# Side-chain substitutions at a designed minibinder interface

The target is a 4'-phosphopantetheinyl transferase domain-containing protein.

Target sequence: MNSVFAHGVGVDILHLPRLLSLLSRRPVSKLTDRILTATELAEFQRLSSIKPPNHTHALSNPAIRFLAARWTAKEAAYKASANLIPTTKEQWMGWKNFEILKGSRGEPLLTIRDGGGEKIGNGQVSISHDGDYVIAIVMVQH

Starting binder sequence: SLNVSFSDFILSFDSDDDDEEGENIIMAAMYHPNYSEFSDEDLELLVAAAEKYIPLVRSPEMRAALEEILAAARAELERRRRQ

Backbone model:
């Protein structure tokens, strides 16, 4: 079996305390500006404005968990789609080539765009949480 | 491909510096197997970025990965000079 997935599948796992460690060293806005599209950022900001329940641990914060899920899913998406995105600086925007929004049933759906905003691919996303871990699996099709 | 992820890279150093361009080219190099497809400009950006981050990363595994990236980018630029 070769080392390249023929149908563009990627997986990633993130231990949430690693993300919290990063946020202790960088402003959250720097990370969200880097990772999230405008639509995704609006959802992050909505989640951040909701007062958490008393005694909410940082690892349970809905806004932090949203950011972690998008980070993990976008890394999985990049692994699954490396052959789709042109490598030129003008076309490669990193995390923002990927957008993960809810479909009509609330399911996460991936859209892949080039640097000009043109859709160049779609993907199916599955995200799971267990304790302090987030795992994402992405399958990309043209 | 390398045995490290872009998350491992970002988590390996402290930086107040806003260097999205350098970080993005490192990300592209980590997941793109063929450096002949990078422009000369992008290869030079990659060399500069790798040189910047090698002393900053905490992880020996990440440092080794960046050194491999740097060597490959330099080798491709040298190959082009001979052509």
């Amino acid at each position: 079996m070769n080392s390249v997935f023929a149908h563009g599948v990627g997986v990633d796992i993130l231990h949430l305390p690693r993300l919290l460690s990063l946020l202790s060293r960088r402003p959250v806005s720097k990370l969200t500006d880097r990772i999230l599209t405008a639509t995704e950022l609006a959802e992050f900001q909505r989640l951040s404005s909701i007062k958490p329940p008393n005694h909410t641990h940082a690892l349970s914060n809905p806004a932090i968990r949203f950011l972690a899920a998008r980070w993990t899913a976008k890394e999985a998406a990049y692994k699954a789609s490396a052959n789709l995105i042109p490598t030129t600086k003008e076309q490669w925007m990193g995390w923002k080539n990927f957008e993960i929004l809810k479909g009509s049933r609330g399911e996460p759906l991936l859209t892949i765009r080039d640097g000009g905003g043109e859709k160049i691919g779609n993907g199916q996303v599955s995200i799971s949480h267990d304790g302090d871990y987030v795992i994402a699996i992405v399958m990309v099709q043209h | 491909s390398l045995n490290v992820s872009f998350s491992d890279f970002i988590l390996s150093f402290d930086s107040d510096d806003d260097d999205e361009e350098g970080e993005n080219i490192i990300m592209a190099a980590m997941y793109h197997p063929n450096y002949s497809e990078f422009s000369d400009e992008d290869l030079e950006l990659l060399v500069a970025a790798a040189e910047k981050y090698i002393p900053l990363v905490r992880s020996p595994e990440m440092r080794a990965a960046l050194e491999e990236i740097l060597a490959a980018a330099r080798a491709e630029l040298e190959r082009r000079r001979r052509q």

Every structure and outcome described here reflects a computational prediction of the interface, and none is a laboratory measurement.

## The rim near the target's Lys89, Trp92 and Arg25

The first mutant, p.Asp42Met, alters a residue in the binder's third helix that only grazes the target's Thr87, Thr88 and Lys89. The variant is predicted to bind the target better, and it becomes the working design. Met42 packs against all three loop residues, while the binder's Asp18 gains a salt bridge to target Arg34 and its His32 reaches target Ile85. A long, flexible, nonpolar side chain probably covers the threonine methyl groups and the lysine's hydrocarbon stem better than a short carboxylate can.

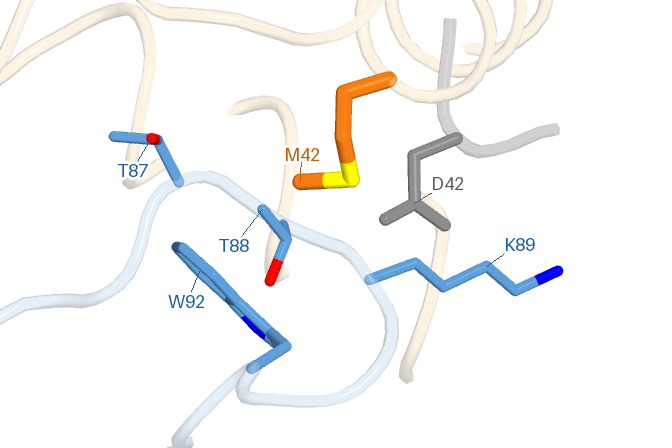
The p.Asp42Met site, with the old side chain in gray, the new one in orange and the target's Thr87, Thr88, Lys89 and Trp92 in blue. Each close-up shows one of several predicted models, with close polar atoms joined by dashes; only those that persist from model to model count as bonds in the text.

The mutation p.Phe13Tyr adds a hydroxyl to a binder loop residue that lightly brushes the target's Arg25 and Arg26. This binder is a comparable predicted hit to the working design, which is retained. Tyr13 merely grazes Arg26, and a backbone hydrogen bond between binder Glu37 and target Thr87 is lost. The hydroxyl appears to find no useful partner.

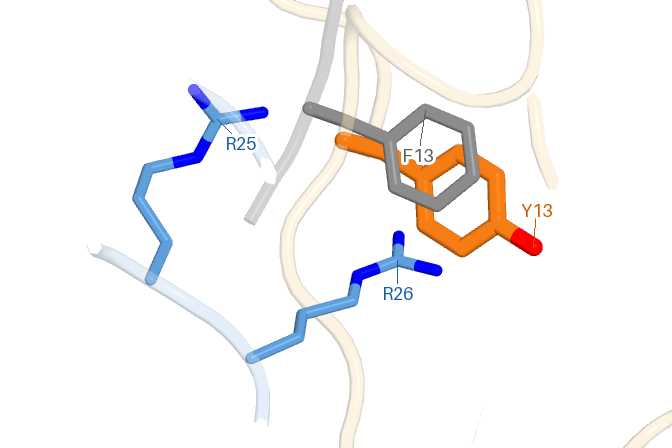
The p.Phe13Tyr site beside target Arg25 and Arg26.

In the binder's second helix, p.Asn24Asp replaces an amide that rests against the target's Trp92. This form is expected to grip the target far less tightly and is set aside. It cannot be placed on the target reliably, so its contacts are unknown. Since the shape hardly changes, charge is the likely cause: a carboxylate is costly to shield from water against an indole ring, especially with the binder's acidic Glu20, Glu21 and Glu23 nearby.

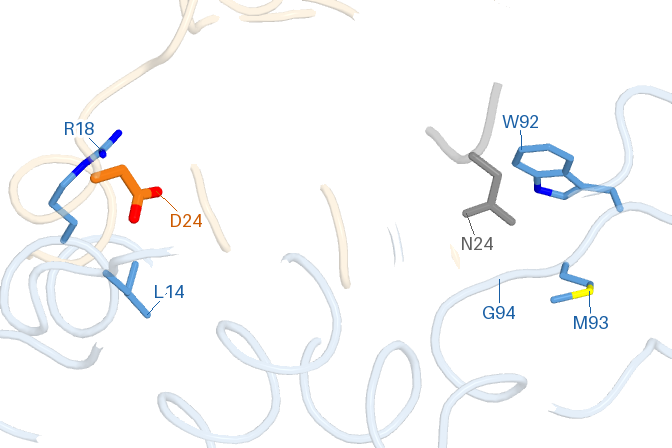
The p.Asn24Asp mutant superposed on the working design's pose, with target residues including Trp92, Met93 and Gly94.

The opposite exchange, p.Asp16Asn, concerns a binder loop residue with no persistent target contact. The resulting binder is modelled as about as tight as the working design, which stays unchanged. Asn16 just reaches the target's Arg25, suggesting that the original charge contributes little here.

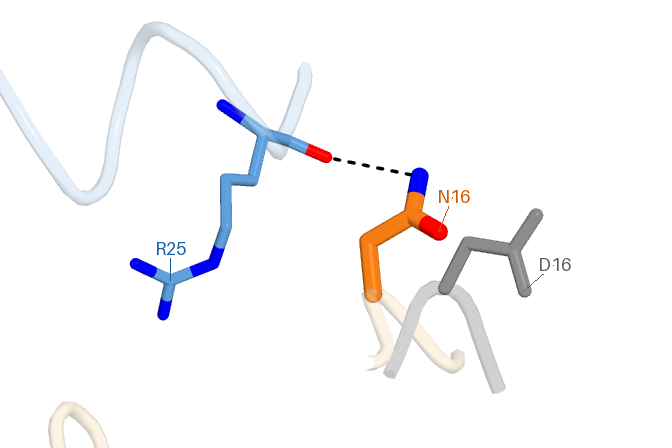
The p.Asp16Asn site near target Arg25, with the previous binder superposed on the new pose.

## The binder's second helix and its flanking loops

The mutation p.Tyr31Arg removes a ring that hydrogen-bonds to the target's Glu75 and packs against Glu75, Tyr78 and Lys79. Next to the working design, the variant is predicted to bind much worse, and it is discarded. No dependable bound arrangement emerges. Arginine could in principle pair with Glu75, but it probably cannot reproduce the ring's packing, and it would bring positive charge close to Lys79.

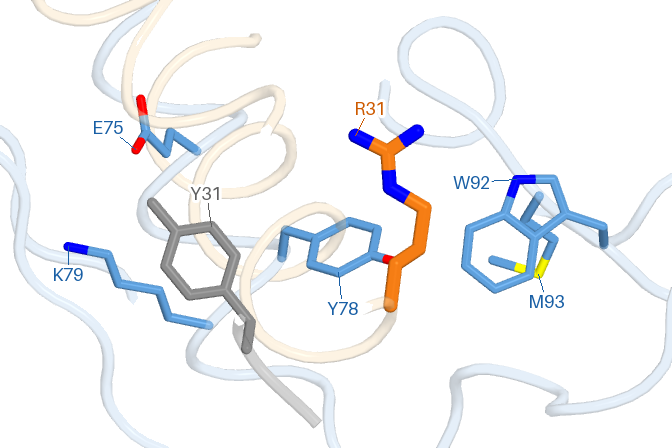
The p.Tyr31Arg mutant overlaid on the working design's pose, with target residues including Glu75, Tyr78 and Lys79.

The double mutant p.Asp16Glu + p.Phe38Leu changes two binder loop residues: Asp16 has no steady partner, whereas Phe38 lies against the target's Thr87. It is predicted to bind far worse and is dropped. Its position on the target is uncertain. Loss of the aromatic surface against Thr87 is a plausible cause, given that position 16 accepts asparagine, but neither mutation is tested alone.

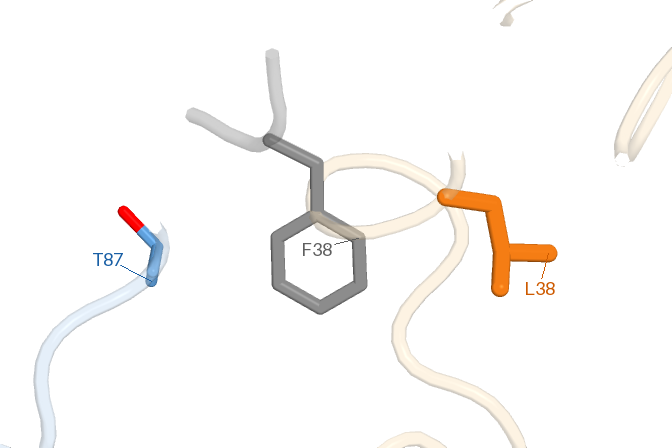
The p.Phe38Leu site and target Thr87, with the mutant overlaid on the working design's pose.

With p.Ser15Thr, a methyl group is added to a binder loop residue that skims the target's Arg26. The computed result is a hit on a par with the working design, and serine is kept. Thr15 makes the same glancing contact, so the methyl seems to have little to pack against.

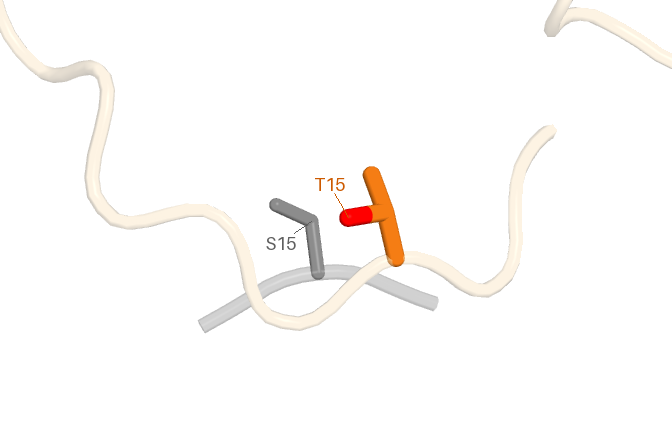
The p.Ser15Thr site, with no target residue near enough to be drawn.

The mutation p.Met27His affects a second-helix residue lying against the target's Tyr78 and Trp95. This form is predicted to grip the target more tightly and becomes the working design. His27 preserves both aromatic contacts and adds a hydrogen bond to target Glu75. An imidazole plausibly suits this site because it offers both a flat packing face and a hydrogen-bond donor.

The surrounding contacts also shift. The binder's Phe6 and Ser7 give up hydrogen bonds to Glu75, against which Phe6 now packs, and the backbone of its Ala28 bonds to Tyr78. Binder Glu20 replaces Asp18 in a salt bridge to target Arg34.

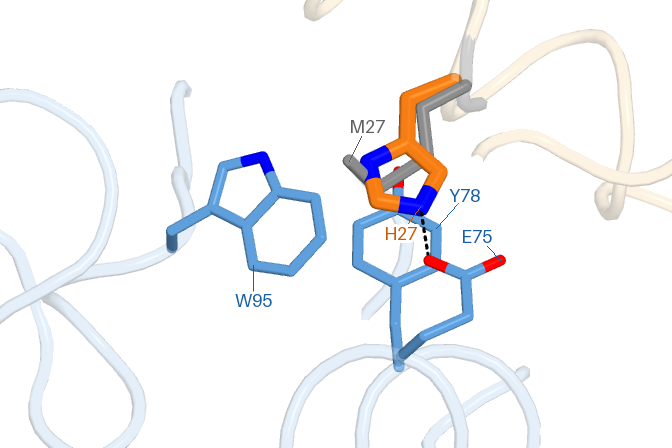
The p.Met27His site among target Glu75, Tyr78 and Trp95.

At the adjacent position, p.Ala28Pro replaces the alanine whose backbone hydrogen-bonds to the target's Tyr78. The resulting binder is modelled as far looser than the working design and is not retained. It adopts no convincing pose. Proline lacks an amide hydrogen and tends to kink helices, so it probably distorts the segment that presents the binder's His27 and Tyr31.

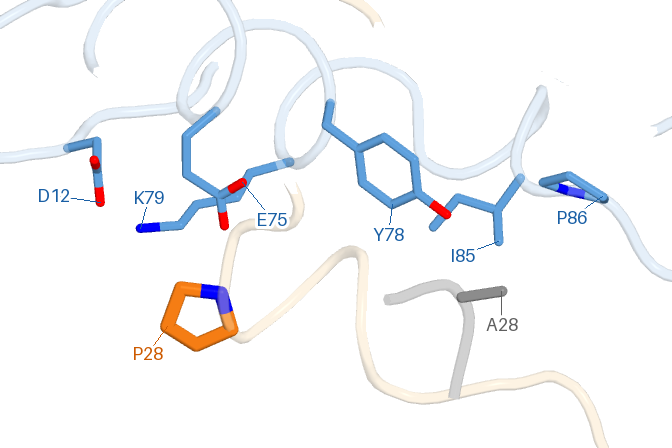
The p.Ala28Pro mutant superposed on the working design's pose, with target residues including Tyr78, Lys79 and Ile85.

The mutation p.Ala28Arg puts a long, charged side chain on the same alanine, again at the backbone contact with target Tyr78. Relative to the working design, predicted binding is much worse, and alanine stays. Here too the placement is unreliable. Arginine is generally comfortable in helices, so the difficulty may be accommodating its charge near the target's Tyr78 and Lys79.

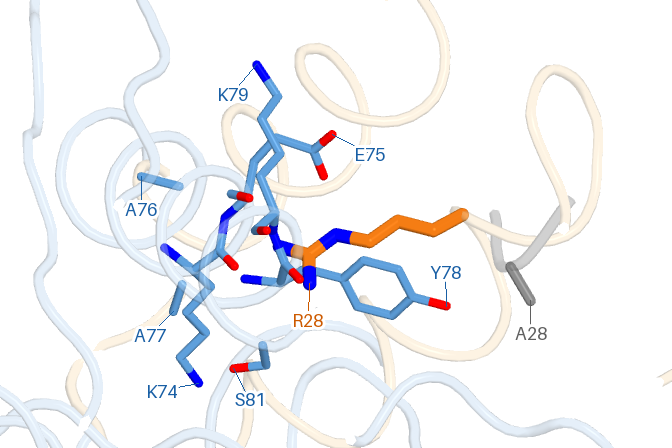
The p.Ala28Arg mutant superposed on the working design's pose, with target residues including Glu75, Tyr78 and Lys79.

## The binder's first helix and other peripheral sites

The mutant p.Leu11Phe + p.Ala28Leu changes first-helix Leu11, which packs against the target's Arg18 and Leu22, along with Ala28, whose backbone bonds to target Tyr78. The variant is predicted to bind far better, and both mutations enter the working design. Phe11 keeps the same partners, while Leu28 exchanges the backbone bond for packing against target Ile85. Elsewhere, binder Phe6 takes over from Ser7 against target Trp71, Glu37 bonds through the backbone to target Thr87, and some contacts with target Arg34 lapse.

Fuller nonpolar packing probably explains the gain, although the credit cannot be divided between the mutations. Position 28 evidently has room for more than alanine, consistent with proline failing through backbone geometry and arginine through charge.

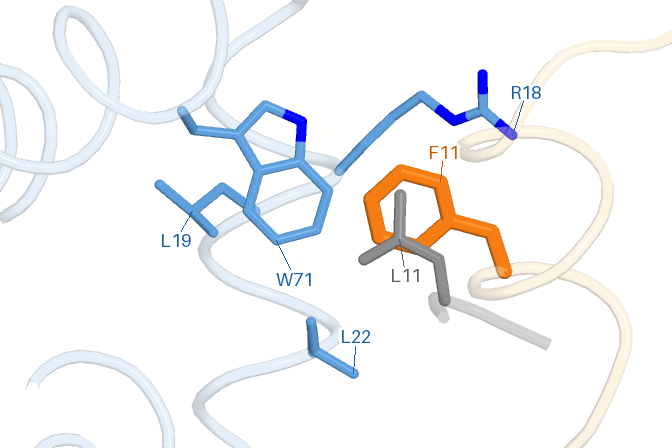
The p.Leu11Phe site with target Arg18, Leu19, Leu22 and Trp71.

The mutation p.Phe13Val shrinks the binder loop residue that grazes the target's Arg25 and Arg26. This binder is a weaker predicted hit than the working design and is set aside. Val13 forms a backbone hydrogen bond to Arg25, and binder Phe11 gains contact with target Leu14 and Leu19, but Phe6 leaves target Trp71 and Ser39 leaves target Thr88. Because tyrosine is tolerated at position 13, an aromatic ring may help to organize this part of the binder.

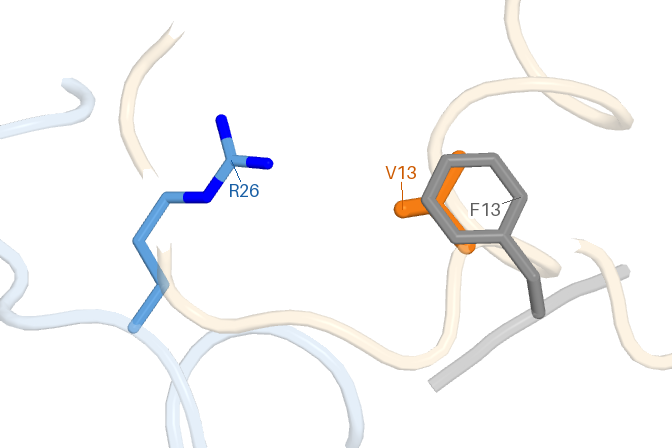
The p.Phe13Val site beside target Arg26.

The reversion p.Met42Asp removes a methionine that now packs against the target's Thr87, Thr88, Lys89 and Trp92. This form is expected to grip far less tightly, so methionine is kept. Asp42 only skims the loop. The binder's Asn24 and Ile25 lose their packing on Trp92, and its Ser39 loses a main-chain hydrogen bond with Thr87, although Asn24 gains a bond to target Arg34. Met42 thus appears to support a whole group of contacts around the loop.

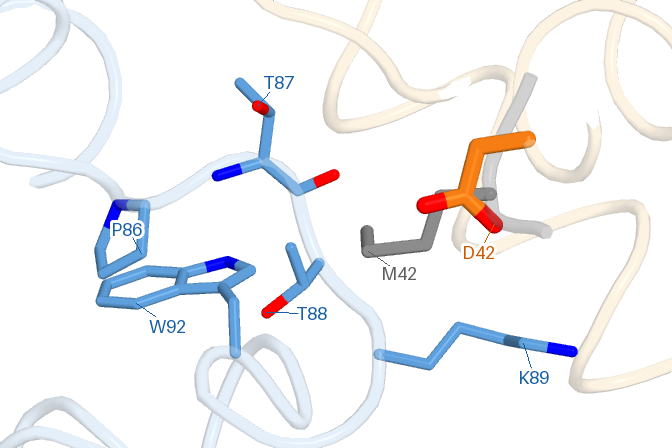
The p.Met42Asp site with target Pro86, Thr87, Thr88, Lys89 and Trp92.

Beside it in the binder, p.Glu41Gln neutralizes a residue that both packs against the target's Lys89 and forms a salt bridge with it. The resulting binder is computed to be about as tight as the working design, which is retained. Gln41 keeps the packing without the ion pair, suggesting that this salt bridge adds little.

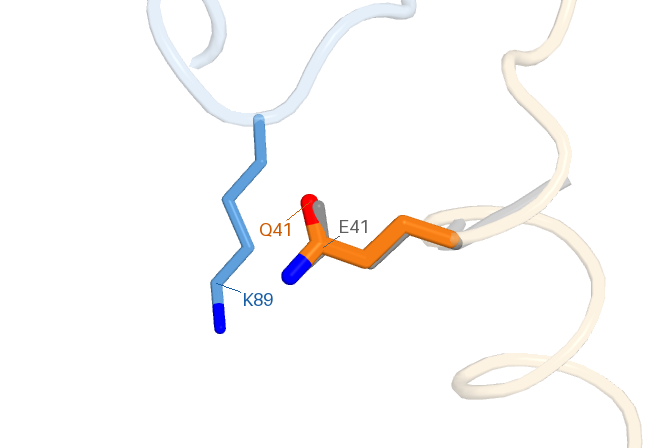
The p.Glu41Gln site beside target Lys89.

The pair p.Gly22Ala + p.Met30Phe enlarges two second-helix residues, neither in steady contact with the target. Compared with the working design, the variant is predicted to bind worse and is not carried forward. Neither new side chain engages the target. The binder's Phe11 gains packing, including on target Trp71, while Phe6 loses that partner and Ser39 loses target Thr88. These contacts do not clearly explain the decline, and neither mutation can be singled out.

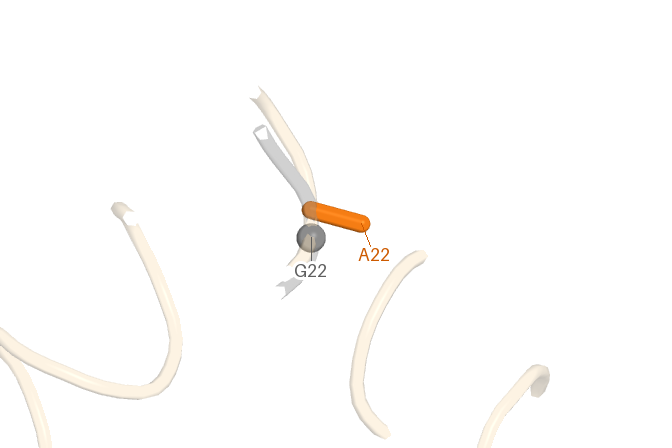
The p.Gly22Ala site, with no target residue close enough to be shown.

## Contacts around the target's Trp92 and Thr87

The mutation p.Ile25Thr replaces a second-helix residue that packs against the target's Trp92. The variant is predicted to bind much worse and is discarded. No trustworthy complex is obtained. Threonine retains the branched shape but is smaller and more polar, which probably deprives the indole of a nonpolar partner.

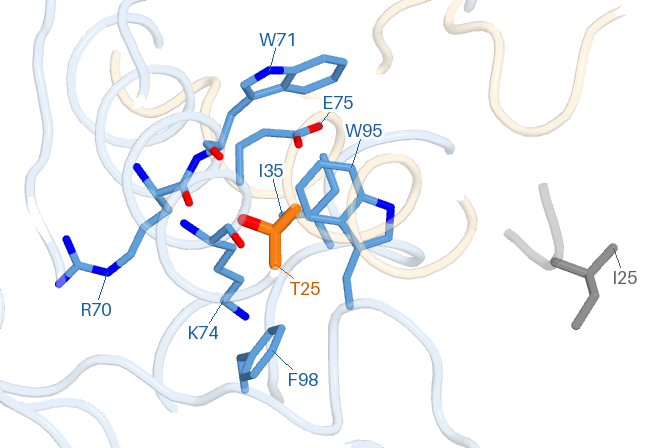
The p.Ile25Thr mutant overlaid on the working design's pose, with target residues including Trp71, Glu75 and Trp95.

One helical turn away, p.Glu21Phe removes a glutamate that forms a salt bridge with the target's Lys89 and rests against Trp92. This binder is a far weaker predicted hit than the working design, so glutamate stays. Phe21 packs on Lys89 but loses both the ion pair and the Trp92 contact, and binder Ile10 comes away from target Trp71. Unlike position 41, this site may depend on its charge, although the bulk of the ring could also be responsible.

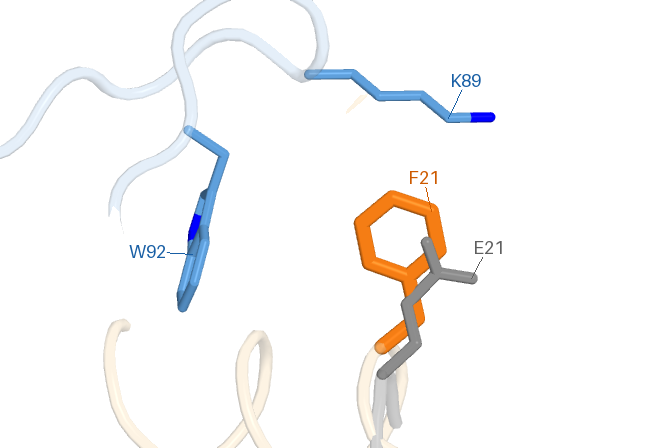
The p.Glu21Phe site with target Lys89 and Trp92.

The mutation p.His32Ser shortens a binder loop residue that packs against the target's Ala82, Asn83 and Thr87. This form is modelled as gripping less tightly and is not kept. Ser32 only brushes Ala82 and is presumably too small to span the surface that the imidazole covers.

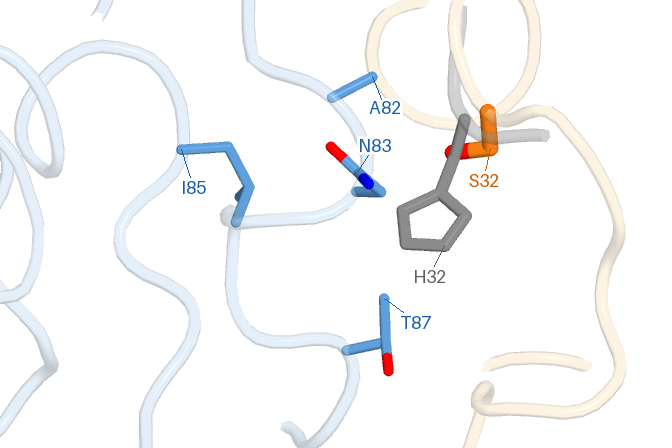
The p.His32Ser site with target Ala82, Asn83, Ile85 and Thr87.

The mutant p.Leu2Pro + p.Met42Asp changes the binder's Leu2, which has no lasting target contact, and Met42, which lies against target Thr87, Thr88, Lys89 and Trp92. The resulting binder is predicted to be far looser than the working design and is set aside. Pro2 remains unengaged, and Asp42 packs only on Lys89. Binder Leu28 leaves target Ile85, and Ser39 again loses its main-chain bond with Thr87. Since p.Met42Asp alone causes a large predicted loss, it probably suffices to explain this one.

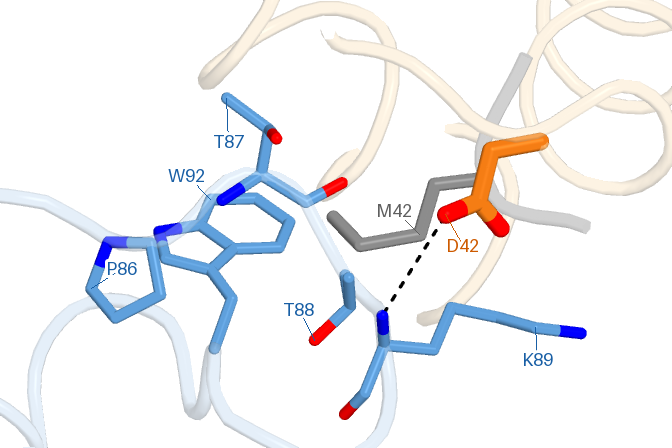
The p.Met42Asp site in the double mutant, with target Pro86, Thr87, Thr88, Lys89 and Trp92.

## The interface as a whole

The best design carries p.Leu11Phe + p.Met27His + p.Ala28Leu + p.Asp42Met. It is predicted to bind far better than the starting binder, and its interface is modelled with confidence.

Final binder sequence: SLNVSFSDFIFSFDSDDDDEEGENIIHLAMYHPNYSEFSDEMLELLVAAAEKYIPLVRSPEMRAALEEILAAARAELERRRRQ

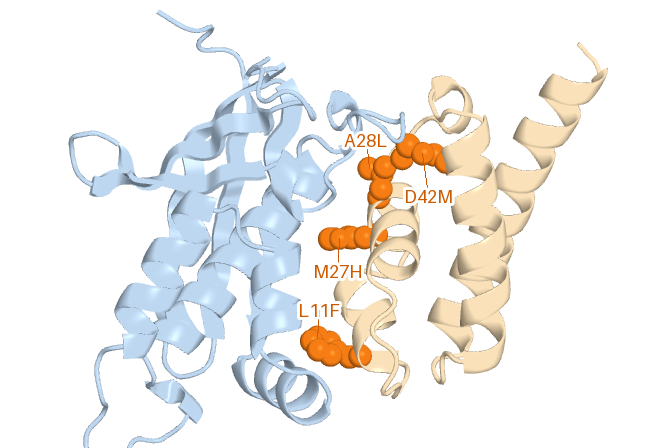
The final complex, with the target in pale blue, the binder in pale orange and side chains that differ from the start as orange spheres.

The predictions favor a binder whose second helix presents ring-shaped hydrogen-bond donors, His27 and Tyr31, to the target's Glu75 and Tyr78. Around the target's Thr87 to Trp92 loop, they favor nonpolar Met42 and Ile25, neutral Asn24, the ring of His32 and a glutamate at position 21 to pair with Lys89. Phe11 against the target's Arg18 and Leu22 and Leu28 against its Ile85 are favored as a pair. An aromatic residue seems preferable at binder position 13, and possibly at 38, while positions 15, 16 and 41 tolerate the conservative changes tried.

The same predictions argue against aspartate at binder positions 24 and 42, arginine at 28 and 31, proline at 28, phenylalanine at 21, and smaller polar residues at 25 and 32. Overall, they favor close nonpolar and aromatic packing, with hydrogen-bond donors directed at the target's Glu75 and acidic groups placed where they can reach its basic side chains.